# Shaping a nanobody against a ferritin-like protein

The target is a ferritin-like domain-containing protein from Actinomycetes.

Target sequence: MRQLLQQDTGDQPRREPPPTQPGRAMLVALQVALAGEHATSYAYGVLGARLTGPDRERARTAYDAHRVLRDRLDALVREHGGQPVVAAAAYELPFPVRTKADARRLAGRVEERTAAPYADLVAAATGPVHRFATTALRDAAVRAAGWRGETQPFPGLPERTRG

Starting nanobody, numbered sequentially along the chain: EVQLVESGGGLVQPGGSLTLSCAASGFTFVLAAMAWYRQAPGKKRELVAGIAIVSDPEFADSVKGRFTISRDNAKNSVYLQMNSLRAEDTAVYYCAAADYSSGLLGEPDYWGQGTLVTVSS

Computed backbone of the complex, before any changes:
Amino acid sequence: MRQLLQQDTGDQPRREPPPTQPGRAMLVALQVALAGEHATSYAYGVLGARLTGPDRERARTAYDAHRVLRDRLDALVREHGGQPVVAAAAYELPFPVRTKADARRLAGRVEERTAAPYADLVAAATGPVHRFATTALRDAAVRAAGWRGETQPFPGLPERTRG
Amino acid sequence: EVQLVESGGGLVQPGGSLTLSCAASGFTFVLAAMAWYRQAPGKKRELVAGIAIVSDPEFADSVKGRFTISRDNAKNSVYLQMNSLRAEDTAVYYCAAADYSSGLLGEPDYWGQGTLVTVSS
């Protein structure tokens, strides 16, 4: 079920959407990241059941990290006057997750997918929120590399887009 | 129901220009990253340009400096301006969306039907 991020209720001062307001761009970016974390938390719940040994431990650590990120994003949305987007009732996986290999593949994919909203948040934010987003982006890249069986991503891995 | 409807394709001479449009409906457009892909005969579909909410757009190296992308959130539309067109730009162009609130984990989640661009003398 989709949500309307910008709807306000009651007599609150309108947060009109002029295209260039930093606070509004940041609030939308927070909501996109939160939507991504909902999906990622679901994916880890599914894929964790297929893993054993060190991979299960990696998945558990990542799952816990993503739930913390989700809760932080929910709080940040509220602090900036928004109503946090809620999780969908269900998520459709891009492929069946029946084996350890499927689970590792899904984990890598969701970490890569999650990075784009954090890159957008880095571009939209300043101060503590910018630092939060920068750390979340870096950590997603590290987790993605971990699922591919690679070492730490190269320093200076660029943001998704710069025109 | 989600729809991405491309328009603006056609025949154009080398060195010419063309604007593609994509009208989106059935999802929360402002939460989606939008992109244009293209597929020439016998080739894999490739990313041409992508646009998020705030970050600068991304372009394939082969179109950098010639193409621009923009979005209009009031009209739920994304545009691809193609300048200095070359024969190798001939392809079917697809609008695509990654909707992070969709309940789908695709990449991208939604695709249009495509619009043909032919660059020839």
């Amino acid at each position: 079920m989709r949500q309307l991020l910008q709807q306000d209720t009651g007599d609150q001062p309108r947060r009109e959407p002029p295209p260039t307001q930093p606070g509004r761009a940041m609030l939308v970016a927070l909501q996109v990241a939160l939507a991504g974390e909902h999906a990622t938390s679901y994916a880890y719940g599914v894929l964790g059941a297929r893993l054993t040994g060190p991979d299960r431990e990696r998945a558990r650590t990542a799952y816990d990290a993503h739930r913390v990120l989700r809760d932080r994003l929910d709080a940040l949305v509220r602090e900036h006057g928004g109503q946090p987007v809620v999780a969908a009732a269900a998520y459709e996986l891009p492929f069946p997750v029946r084996t350890k290999a499927d689970a590792r593949r899904l984990a890598g994919r969701v970490e890569e997918r999650t990075a784009a909203p954090y890159a957008d948040l880095v571009a939209a934010a300043t101060g503590p929120v910018h630092r939060f987003a920068t750390t979340a982006l870096r950590d997603a890249a590290v987790r993605a590399a971990g699922w591919r069986g690679e070492t730490q991503p190269f320093p200076g891995l660029p943001e998704r887009t710069r025109g | 129901e989600v729809q991405l409807v491309e328009s603006g394709g056609g025949l154009v001479q080398p060195g010419g220009s063309l604007t593609l449009s994509c009208a989106a409906s059935g999802f929360t457009f402002v939460l989606a990253a939008m992109a244009w892909y293209r597929q020439a005969p016998g080739k894999k579909r490739e990313l041409v340009a992508g646009i998020a909410i705030v970050s600068d757009p991304e372009f394939a190296d082969s179109v950098k400096g010639r193409f621009t992308i923009s979005r209009d959130n009031a009209k739920n539309s994304v545009y691809l301006q193609m300048n200095s067109l070359r024969a190798e730009d001939t392809a079917v162009y697809y609008c695509a969306a990654a909707d992070y609130s969709s309940g789908l984990l695709g990449e991208p989640d939604y695709w249009g039907q495509g619009t043909l661009v032919t660059v020839s003398s």

All structures and binding outcomes here are computer predictions, not measurements.

## The CDR3 loop and position 54 of CDR2

What is your best estimate: does L105K strengthen, weaken or preserve binding? It strengthens it, by this prediction. The binder's Leu105 lies against target Pro94 and shares a backbone hydrogen bond with Glu92. Lys105 instead forms a salt bridge with Glu92, while the pose shifts and binder Leu104 meets target Tyr91. The paired charges plausibly help, and this variant becomes the parent, the design on which we build.

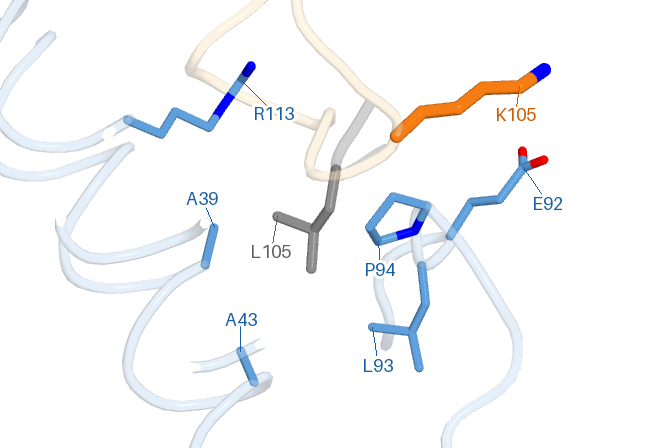
L105K near target Glu92 and Pro94, with the old side chain gray, the new one orange and target residues blue. Throughout, dashed lines are the polar contacts of just the one model drawn; the text follows the consensus of the predictions, so the two can differ.

Suppose V54I+S102R+K105R were present: would this be a poorer binder? Yes, a far poorer one in the model. In the parent, Val54 rests on target Ala25, Asp120 and Ala124, Ser102 grazes target Tyr91, and Lys105 pairs with target Glu92. The variant cannot be placed reliably, and we cannot single out one substitution as the cause.

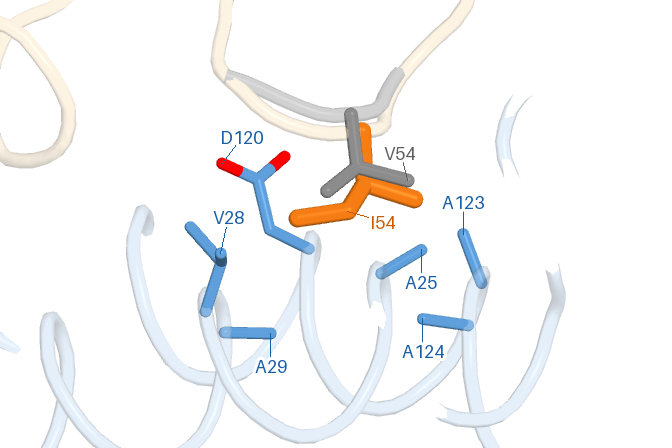
V54I beside target Ala25, Asp120 and Ala124.

We need a binder at least as good as the parent: does E107L clear that bar? Yes, and it is predicted to surpass it. Binder Glu107 forms a salt bridge with target Arg113, whereas Leu107 lies against Arg113, Pro158 and Glu159. Burying nonpolar surface, including arginine's hydrocarbon stem, may be worth more here than the charge pair. E107L is carried forward.

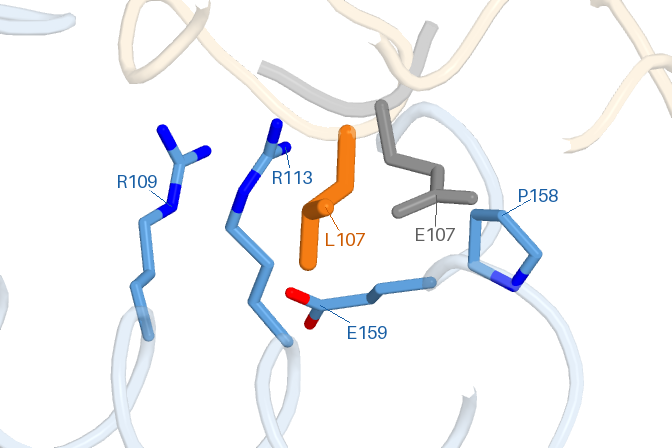
E107L with target Arg113, Pro158 and Glu159.

Could L104I weaken the interaction? Yes, it is expected to. Binder Leu104 touches target Ala39 and Tyr91. Ile104 keeps Ala39 and adds Ala43, Val110 and a backbone hydrogen bond to Glu92, but leaves Tyr91. As the pose moves, binder Leu31 also loses target Gln31, and binder Leu107 loses target Pro158. These losses may outweigh the local gains.

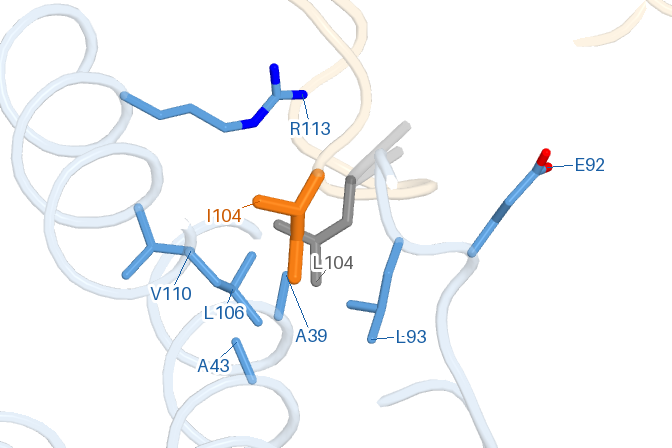
L104I among target Ala39, Ala43, Glu92 and Val110.

Is the V54Y variant worse at binding than the parent? Yes, far worse by prediction. Binder Val54 nestles against target Ala25, Ala123, Ala124 and Asp120, with a backbone hydrogen bond to the last. With tyrosine, no dependable pose emerges. A rigid aromatic ring probably fits poorly against these helices.

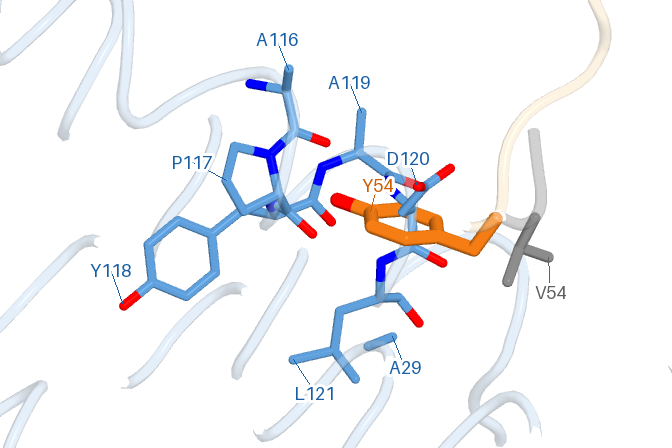
V54Y laid onto the parent's pose, near target Pro117, Asp120 and Leu121.

Would you expect G103L to loosen the binder's hold? Yes, the modelled hold loosens greatly. The backbone of binder Gly103 hydrogen-bonds to target Arg113, and the leucine variant finds no convincing placement. In this parent, the loop may need glycine's small size or flexibility.

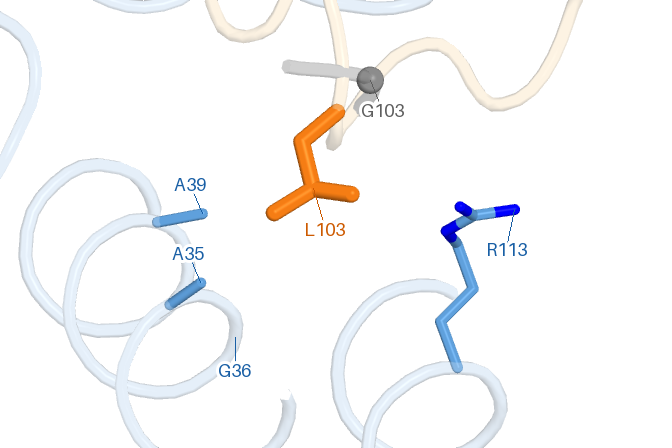
G103L near target Ala35, Gly36, Ala39 and Arg113.

## Around CDR2 and along CDR3

Does F59Y strengthen, weaken or preserve binding, at your best guess? It weakens it, by the computed estimate. Neither phenylalanine nor tyrosine at binder position 59 keeps a lasting contact with the target. The pose shifts, but the contacts do not explain the loss.

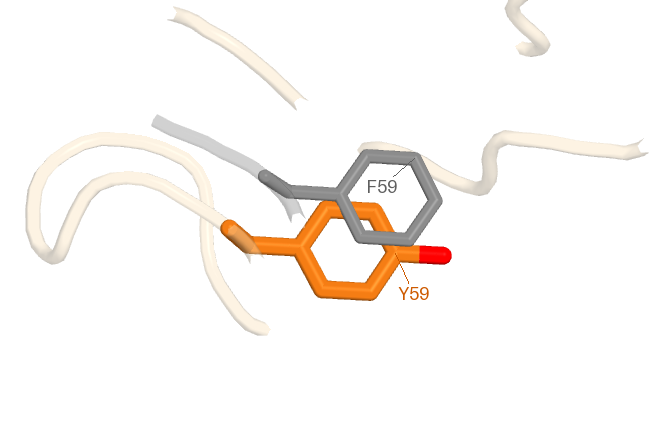
F59Y, with no target residue close enough to draw.

Suppose the binder carried S101N: would it bind more poorly? Yes, the model says so. Binder Ser101 only brushes target Ala35 and Tyr91, and Asn101 adds an equally faint touch on Val85. The pose changes and binder Leu107 slips off target Pro158, so the larger amide may disturb the loop for little return.

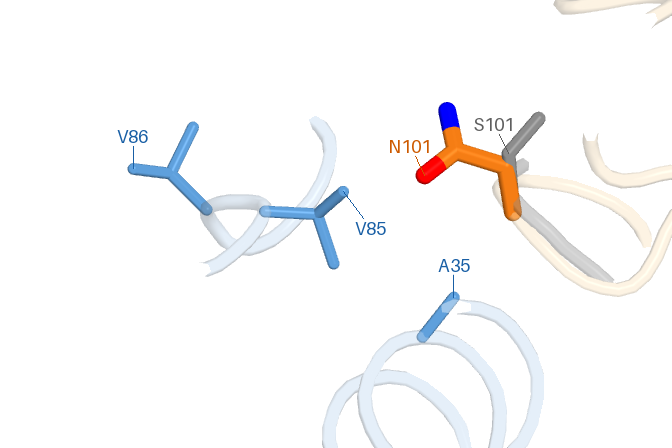
S101N near target Ala35, Val85 and Val86.

Does S55E give us a binder at least as good as the parent? No, it is predicted to fall short. Binder Ser55 hydrogen-bonds to target Asp120 through both backbone and side chain, while Glu55 holds no stable contact. Binder Ile53 and Val54 lose their backbone bonds to Asp120 too, and Leu107 leaves target Pro158. Repulsion between the two carboxylates is a likely cause.

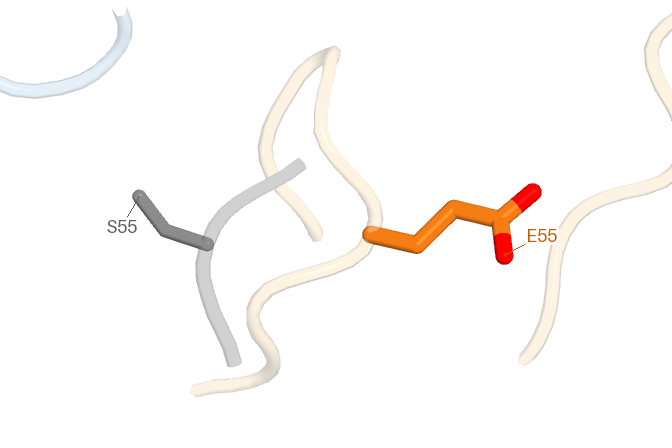
S55E, with the parent laid onto the new pose and no target residue close enough to draw.

Could E58T+L104G+L107A weaken the interaction? Yes, the predicted weakening is severe, leaving no trustworthy pose. The parent's Glu58 merely skims target Leu157, but its Leu104 covers target Ala39 and Tyr91, and its Leu107 covers target Arg113, Pro158 and Glu159. Stripping away both leucines is a plausible cause, though the three effects cannot be separated.

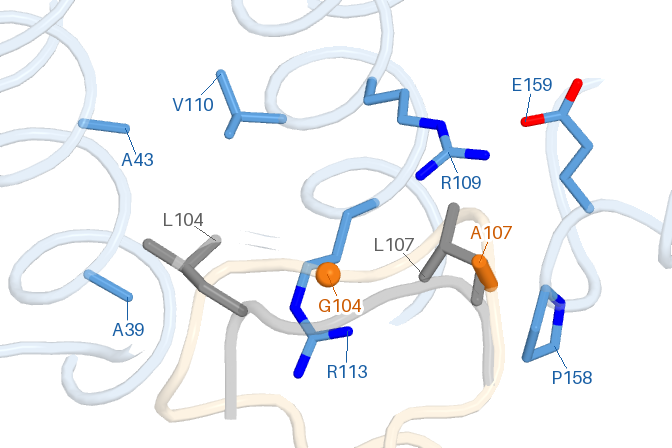
L104G+L107A laid onto the parent's pose, near target Ala39, Arg113, Pro158 and Glu159.

Is K105R worse at binding than the parent? Yes, worse as computed. In this parent's structure, Lys105 leans on target Glu92 and shares a backbone hydrogen bond with it. Arg105 makes only a salt bridge to Glu92, in a shifted pose. A positive charge alone therefore seems insufficient, and the side chain's fit probably matters.

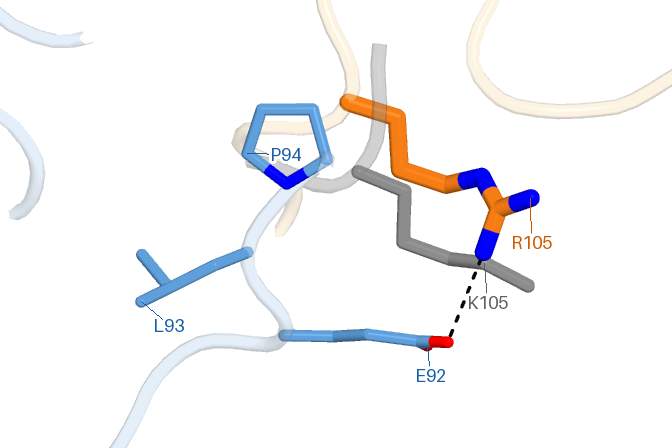
K105R beside target Glu92, Leu93 and Pro94.

Would you expect I53P to loosen the hold? No, it tightens it in the model. Binder Ile53 contacts target Val28 and Val32 and makes a backbone hydrogen bond to Asp120. Pro53, which lacks a backbone NH, keeps only Val32. In the new pose, binder Val54 gains target Val28 and Ala29, although binder Leu107 loses target Pro158. Proline may stiffen CDR2 in a shape that seats its neighbor well. I53P joins L105K and E107L in the parent.

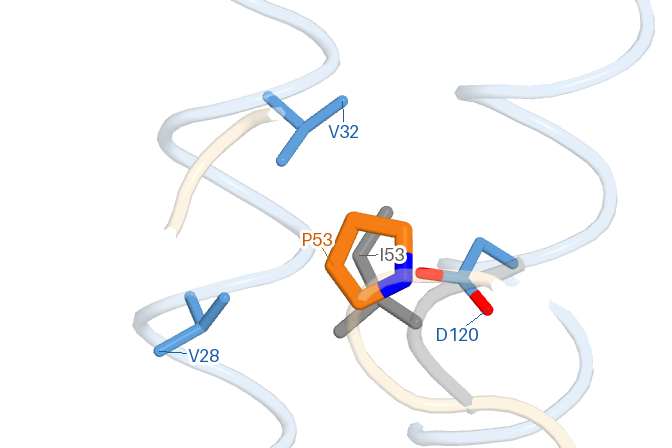
I53P with target Val28, Val32 and Asp120.

## The loops against the target's helices

What would you estimate for L104V: stronger, weaker or preserved binding? Much weaker, by this prediction. Binder Leu104 reaches target Ala39 and Tyr91. Val104 keeps Ala39 but trades Tyr91 for Val110, Arg113 and a backbone bond to Glu92 as the pose shifts. Valine and isoleucine both branch next to the backbone and both lose Tyr91, suggesting that leucine's shape and reach suit this position.

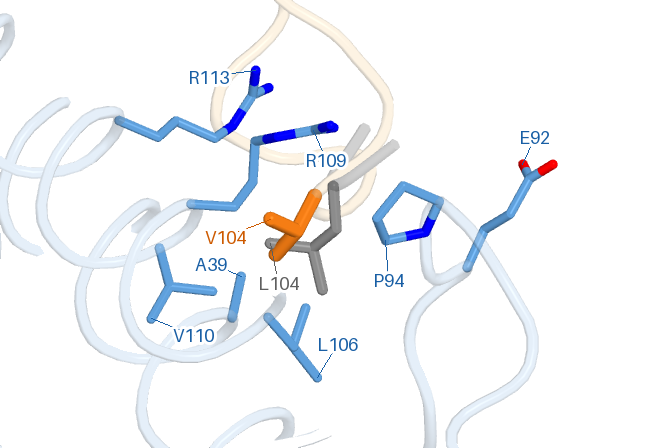
L104V among target Ala39, Glu92, Val110 and Arg113.

Suppose S101T were present: would the binder be poorer? No, it is predicted to be about as good as before. The pose shifts, yet binder Thr101, like serine, only grazes target Ala35, Ala88 and Tyr91. The extra methyl group seems tolerated, and the parent keeps Ser101.

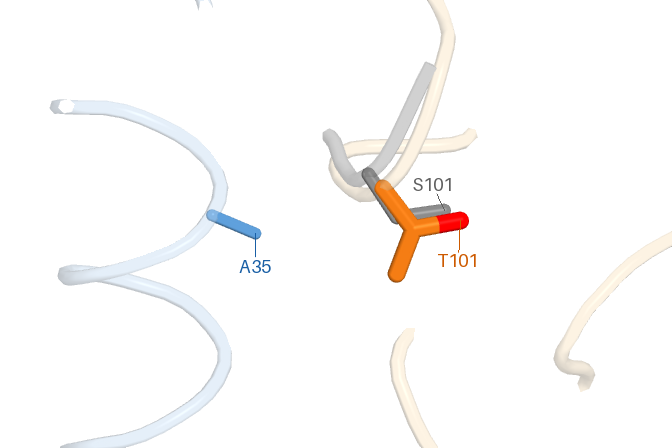
S101T beside target Ala35.

With the parent as our bar, does L31F+A98V+K105F clear it? Yes, and it surpasses it in predicted binding. Binder Phe31 retains leucine's contacts with target Gln31 and Val32 and adds Ala35 and Val85. Binder Val98 reaches target Arg113, where alanine has no lasting contact. Binder Phe105 gives up lysine's salt bridge to target Glu92, keeps the backbone bond to Arg109, and settles among Ala39, Thr40, Ala43, Arg109, Val110 and Arg113.

The pose adjusts as well. Binder Tyr100 gains target Ala116, binder Ser102 bonds to target Arg113 as Gly103 lets go, and binder Leu104 leaves target Ala39 and Tyr91. Broader nonpolar packing probably explains the gain, though no single substitution can claim it. All three enter the parent.

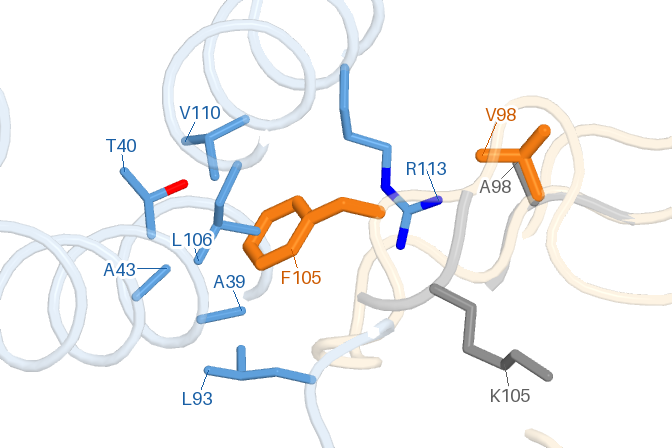
K105F+A98V near target Ala39, Thr40, Ala43, Val110 and Arg113, with the previous parent laid onto the new pose.

Could V54R+S102Q+G103L weaken the interaction? Yes, the model expects it to. Binder Arg54 gains a salt bridge with target Asp120 but loses valine's contact with Val28, and binder Ser55 loses both hydrogen bonds to Asp120. Binder Gln102 lacks serine's bond to target Arg113. Binder Leu103 presses on target Ala39, Ala43 and Tyr91, where glycine makes at most light contact, while binder Phe105 exchanges target Ala39 for Pro94. The lost hydrogen bonds may outweigh the additions, but none of the three is tested alone in this parent.

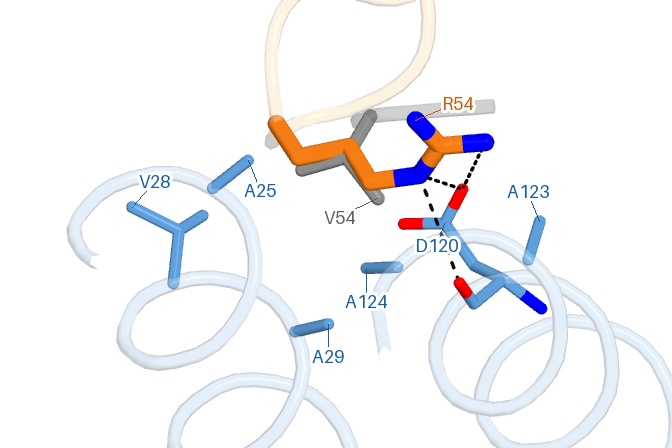
V54R among target Ala25, Val28, Asp120, Ala123 and Ala124.

## The whole interface

The best design in this series carries L31F+I53P+A98V+L105F+E107L relative to the start. It is predicted to bind far better, with a confidently modelled interface.

Its sequence: EVQLVESGGGLVQPGGSLTLSCAASGFTFVFAAMAWYRQAPGKKRELVAGIAPVSDPEFADSVKGRFTISRDNAKNSVYLQMNSLRAEDTAVYYCAAVDYSSGLFGLPDYWGQGTLVTVSS

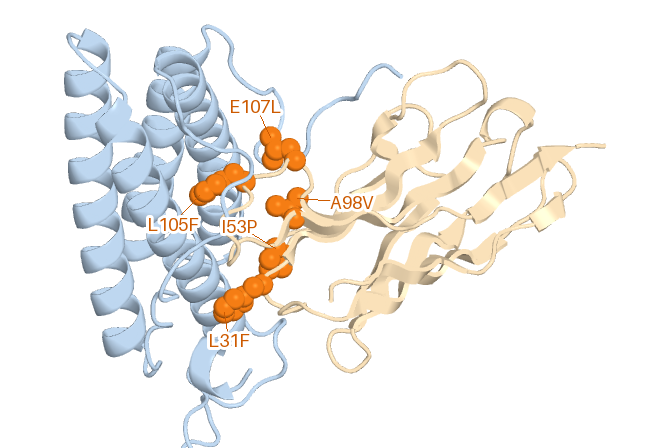
The final complex, with the target pale blue, the binder pale orange and side chains that differ from the start as orange spheres.

So what does this target want from a binder? The predictions favor nonpolar side chains spread across its helices. Binder Phe31, Pro53 and Tyr100 gather around target Val32, while binder Phe105 covers the patch around target Ala39 and Val110. Both phenylalanines are supported only as a set with Val98. Compact valine is favored at binder position 54 and leucine at 104, which ends up against target Glu92. Leucine is also preferred to glutamate at 107, although it is not among the final design's steady contacts.

Two charged target residues anchor the modelled interface. Asp120 takes hydrogen bonds from the binder's Val54 backbone and its small, neutral Ser55. Arg113 is held by the binder's Ser102, the backbones of Asp99 and Gly106, a salt bridge from Asp109 and packing from Val98.

In the binder, the predictions disfavor tyrosine at 54 or 59, glutamate at 55, asparagine at 101, leucine in place of Gly103, isoleucine or valine at 104, and arginine at 105. They generally favor close packing and intact hydrogen bonds at the two anchors over an added salt bridge.